The target is a putative adenylate kinase from Thermoplasma acidophilum, possibly just one domain of it.

Target sequence: MICISGIPGTGKSTICNLLNDLGYTCVEGNALAVKYGCLSGDEVDVDCLSDRMRSDNFKGIVAAHYAHLLPCNIVIILEADESALRQRMMDRGYSPEKIDENLDAQRSDTIYAESLERLPANRIFRIRNADLNVALSDILRIIGGRNG

Starting binder, a three-helix miniprotein of 69 residues: MSPEVRFVLRYLRSLSPFRGLPNPREYRRYFRRFFYRSAAEFRRQGLSLEEALLRAFAELRAEIRRRFQ

The site is mostly helical, running from target E97 to R118, with the loop residues D42 and E43 nearby. It mixes acidic side chains, including E101, D104, D109, E114 and E117, with the more hydrophobic A105, Y112, A113 and L116.

All structures and outcomes here come from a predictive model, and real binding may differ. Each mutant makes substitutions in the best binder so far, called the template.

## Mutant 1

What happens with Y to A at position 36, in the second helix?

Prediction: The modelled interface is about as good as before, and the template stays. Binder Y36 rests against target D104, A105 and T110, whereas alanine only grazes D104 and S108. New contacts elsewhere, including a salt bridge from binder R28 to target E43, may offset the missing ring.

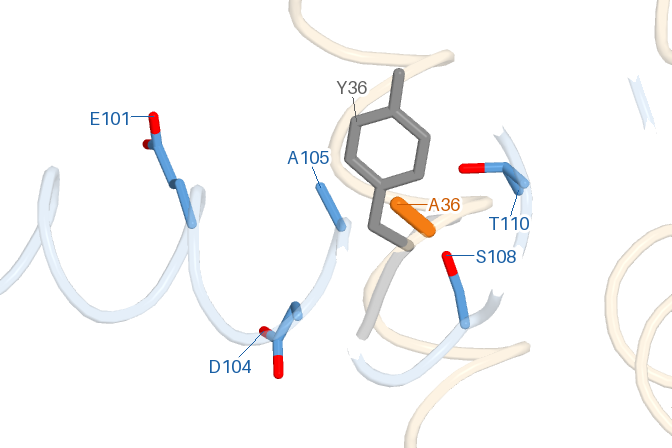
Y to A at position 36, with the old side chain gray, the new one orange, and target E101, D104, A105, S108 and T110 blue. Only one of the repeated predictions is pictured each time, with dashes for its possible hydrogen bonds; the text goes by what most predictions agree on, which may be fewer bonds.

## Mutant 2

Does M to V at position 1 make a difference?

Prediction: Hardly any, so methionine remains. It lies against target L116, while the shorter valine just brushes A113 and E117. Salt bridges appear elsewhere, such as binder R6 with target E117, without a net gain.

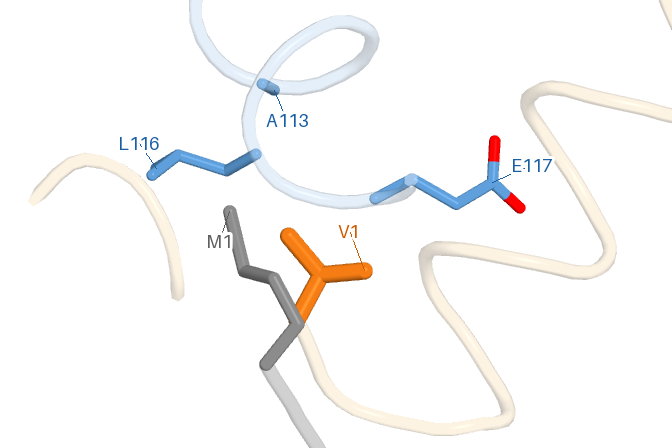
M to V at position 1, beside target A113, L116 and E117.

## Mutant 3

What follows from R to A at position 25, early in the second helix?

Prediction: The modelled interface holds steady, and the template is unchanged. Alanine gives up the arginine's salt bridge to target D42, while binder R6 gains one to target E117. The link to the target's loop appears dispensable.

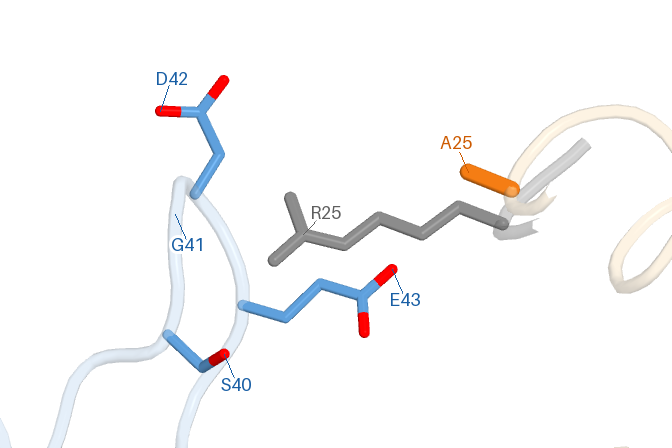
R to A at position 25, with target S40, G41, D42 and E43.

## Mutant 4

How does the binder respond to L to R at position 12, P to T at position 17 and Y to Q at position 30?

Prediction: The modelled interface improves, and all three enter the template. In the first helix, L12 has no lasting contact, but arginine, long and positively charged, forms a salt bridge with target E114. Positions 17 and 30 engage the target neither before nor after. Binder R32 also pairs with target E101, and binder R43 settles against target S108. The bridge from R12 is a plausible cause, though no substitution is tested alone.

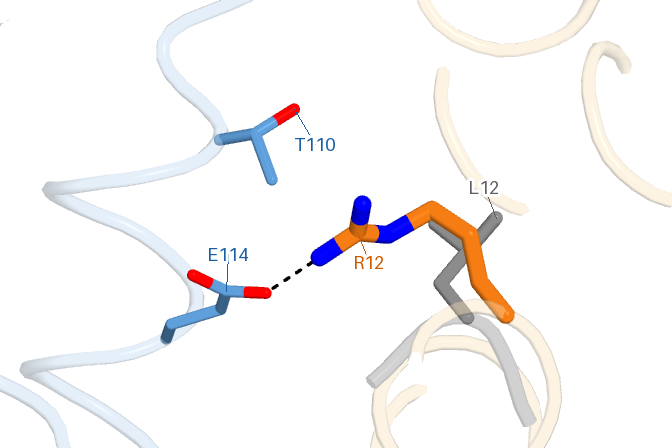
L to R at position 12, with target T110 and E114.

## Mutant 5

What should we expect from R to W at position 6, R to E at position 33 and L to V at position 53?

Prediction: The modelled interface deteriorates sharply, and the mutant is dropped. In the template, binder R6 leans on target E117, R33 touches target E97 and bridges to E101, and L53 skims target T110 and A113. The mutant cannot be placed reliably, so its contacts are unknown. Glutamate at 33 might be repelled by those acidic neighbours, but the other substitutions could contribute.

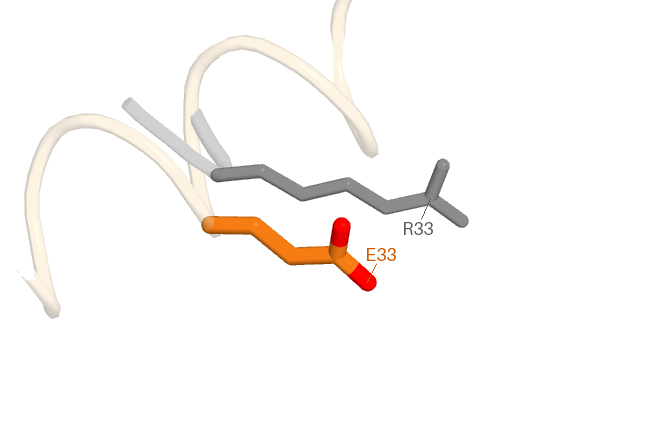
R to E at position 33, with the old binder overlaid on the new pose.

## Mutant 6

What does E to P at position 26 do?

Prediction: It improves the modelled interface, and proline is carried forward. Neither residue holds a contact with the target, so contacts do not explain the gain. Proline often suits the first turn of a helix and may steady the second helix here. Removing a negative charge could also help against an acidic site.

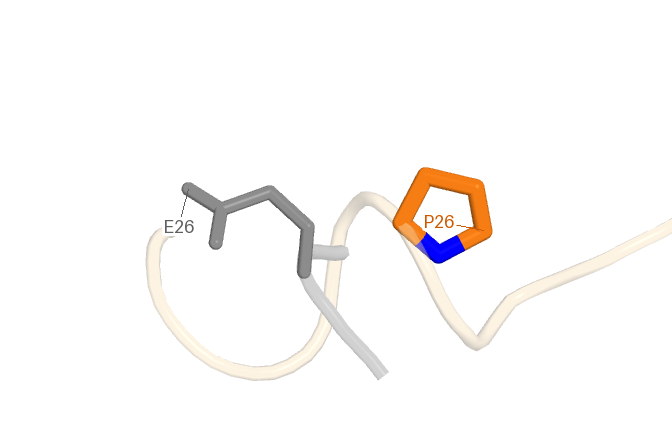
E to P at position 26 of the binder.

## Mutant 7

Where do M to V at position 1, R to K at position 25 and R to K at position 61 take us?

Prediction: The modelled interface stays level, and none is adopted. Binder M1 now touches target A113, L116 and E117, and valine keeps the last two. Both lysines preserve a positive charge at positions without a regular partner. Binder R13 and R37 gain bridges to target E117 and D100, to no evident benefit.

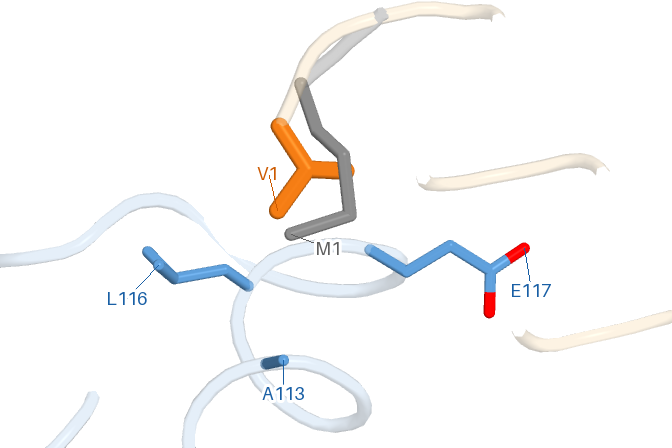
M to V at position 1, near target A113, L116 and E117.

## Mutant 8

And what of M to V at position 1 alone, on this template?

Prediction: Again there is little change, and the template stands. Of methionine's three target partners, valine retains only E117, which also gains salt bridges from binder R6 and R13. Broad packing by the first residue seems unnecessary.

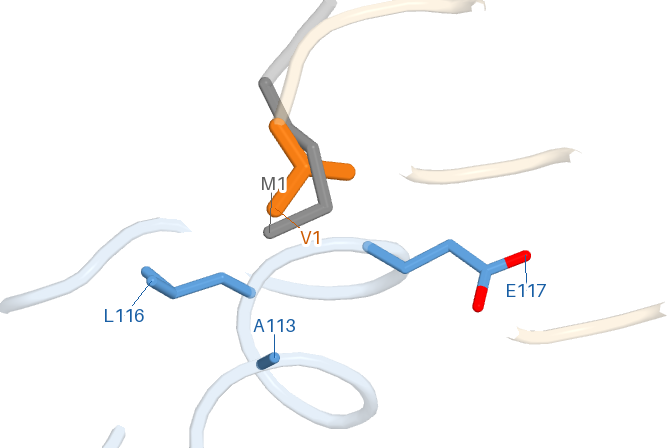
M to V at position 1, shown with target A113, L116 and E117.

## Mutant 9

What comes of Y to D at position 36, R to K at position 37 and A to H at position 39?

Prediction: A large deterioration of the modelled interface, so the template is retained. There, binder Y36 covers target E101, D104, A105 and T110, R37 bridges to target D104, and A39 lightly meets target S108. The mutant's position is too uncertain to read contacts from. Since alanine is tolerated at 36 in the starting binder, losing the ring may matter less than placing an acid among acids or crowding position 39.

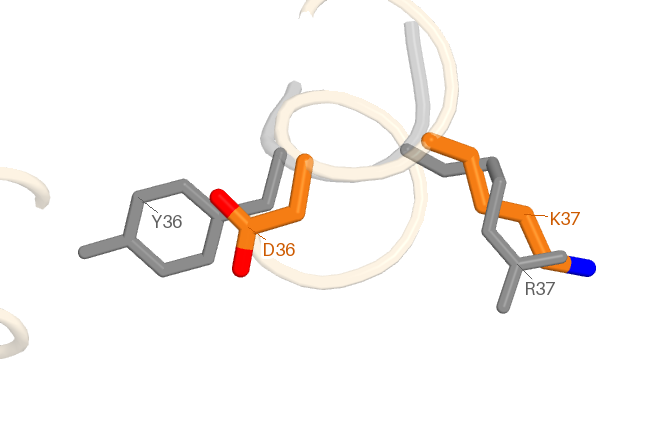
Y to D at position 36 and R to K at position 37, with the old binder superimposed on the new pose.

## Mutant 10

How do P to E at position 26, A to L at position 39 and Q to N at position 69 play out?

Prediction: The modelled interface deteriorates greatly, leaving no trustworthy arrangement, and all three are discarded. Of the original residues, only A39 reaches the target, faintly, at S108. Leucine may be too bulky there, and glutamate at 26 undoes an earlier gain, but their shares cannot be separated.

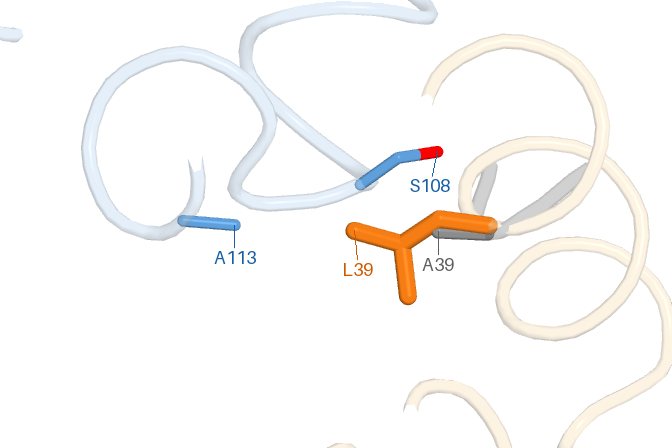
A to L at position 39, with target S108 and A113 and the old binder overlaid on the new pose.

## Mutant 11

What is the effect of R to K at position 25 by itself?

Prediction: The modelled interface neither improves nor deteriorates, so arginine stays. Lysine makes a salt bridge to target D42 that the current template lacks, while binder M1 loses touch with target L116. As in mutant 3, that bridge seems to count for little.

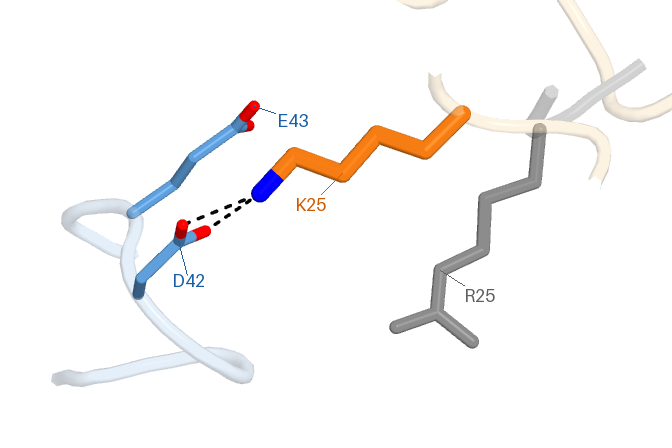
R to K at position 25, beside target D42 and E43.

## Mutant 12

What if we combine M to P at position 1, R to L at position 12 and L to D at position 15?

Prediction: The modelled interface deteriorates, and the template is kept. Proline still meets target L116 and E117, though not A113, and position 15 has no stable contact either way. Leucine at 12 loses the bridge to target E114, and binder R32 loses its bridge to target E101. This mirrors mutant 4 and supports a role for R12, although the proline or the added acid may also cost something.

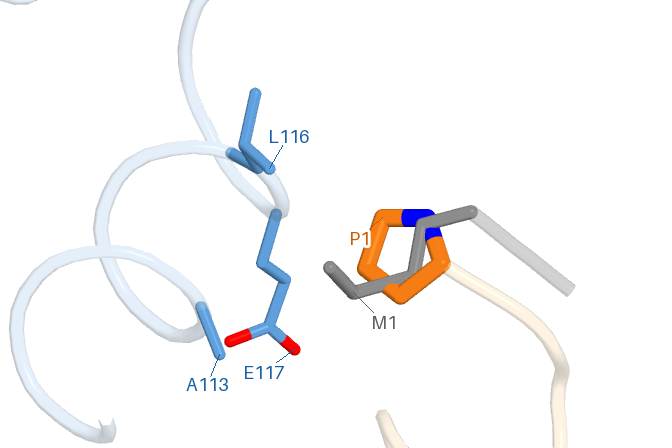
M to P at position 1, with target A113, L116 and E117.

## Mutant 13

What results from M to Q at position 1, R to A at position 13, Y to R at position 36 and L to E at position 53?

Prediction: The modelled interface deteriorates severely, and nothing is carried forward. In the template, M1 and Y36 lie against the target's helices, R13 grazes target L69 and E114, and L53 grazes target T110 and A113. No dependable placement emerges for the mutant. Glutamate at 53 puts a charge where leucine may support the binder's core, and alanine at 13 removes a positive charge near target acids, but neither explanation is isolated.

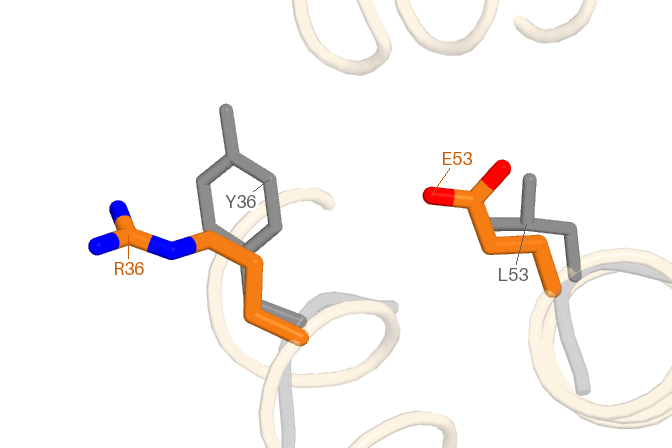
Y to R at position 36 and L to E at position 53, with the old binder laid over the new pose.

## Mutant 14

How does the binder fare with M to V at position 1, N to W at position 23, R to K at position 25 and S to K at position 38?

Prediction: The modelled interface improves, and this becomes the template. Binder V1 keeps only target E117, K25 brushes target D42 and E43, and positions 23 and 38 have no settled contact before or after. Binder L9 and R13 gain contacts with target E117, and R13 sits more firmly on target E114, while binder R10 and R37 lose salt bridges. The substitutions at 1 and 25 are each neutral alone, which suggests an indirect contribution from W23 or K38, perhaps through loop shape or added positive charge.

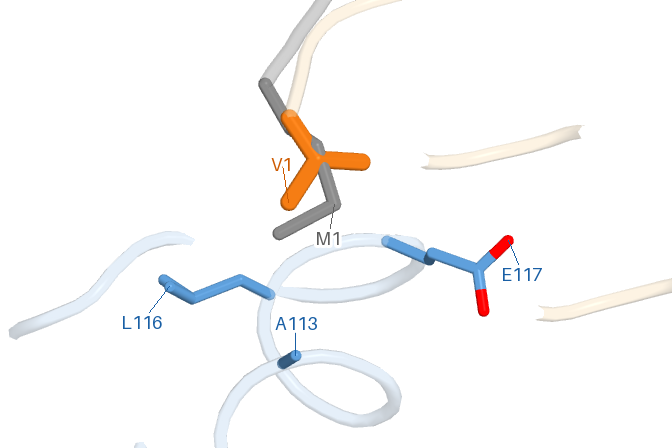
M to V at position 1, alongside target A113, L116 and E117.

## Mutant 15

What does R to E at position 29 bring?

Prediction: The modelled interface is much the same, and arginine is retained. Neither side chain has a consistent target partner, which may be why this charge reversal is tolerated.

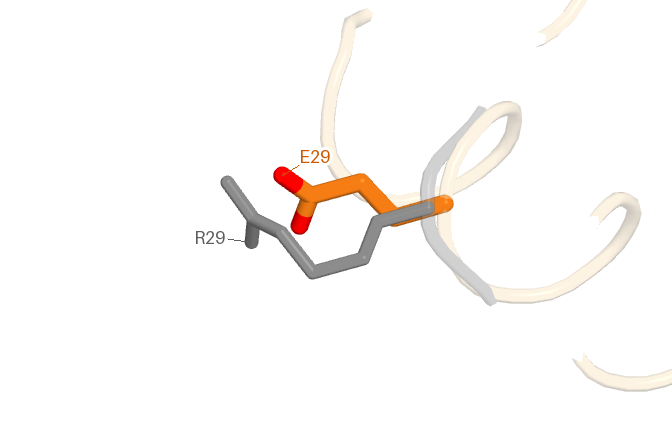
R to E at position 29 of the binder.

## The resulting design

Mutant 14 is the best overall, with a confidently predicted interface far better than the starting one. It carries the substitutions of mutants 4, 6 and 14.

Final sequence: VSPEVRFVLRYRRSLSTFRGLPWPKPYRRQFRRFFYRKAAEFRRQGLSLEEALLRAFAELRAEIRRRFQ

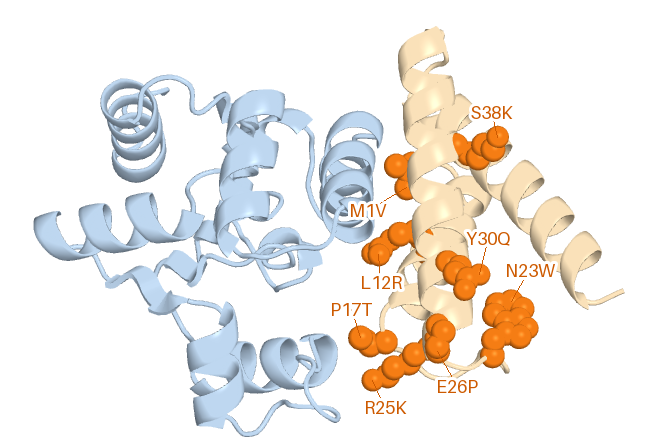
The final complex, with the target pale blue, the binder pale orange and side chains that differ from the start as orange spheres.

The predictions favor long, positive side chains facing the target's acids: binder R12 and R13 at target E114, R6 and R13 at target E117, R32 and R33 at target E101, and R43 at target D109. Hydrophobic packing comes from binder L9 and L49 around target A113, and from binder A40 and Y36 near target D104, though the ring is dispensable in the starting design. Proline is favored over glutamate at binder position 26, while positions 1, 25 and 29 tolerate change.

What to avoid is less certain, because every setback involves several substitutions. The predictions lean against acids at binder positions 33 and 36, bulk at 39, replacing L53, and removing the first helix's target-facing arginines.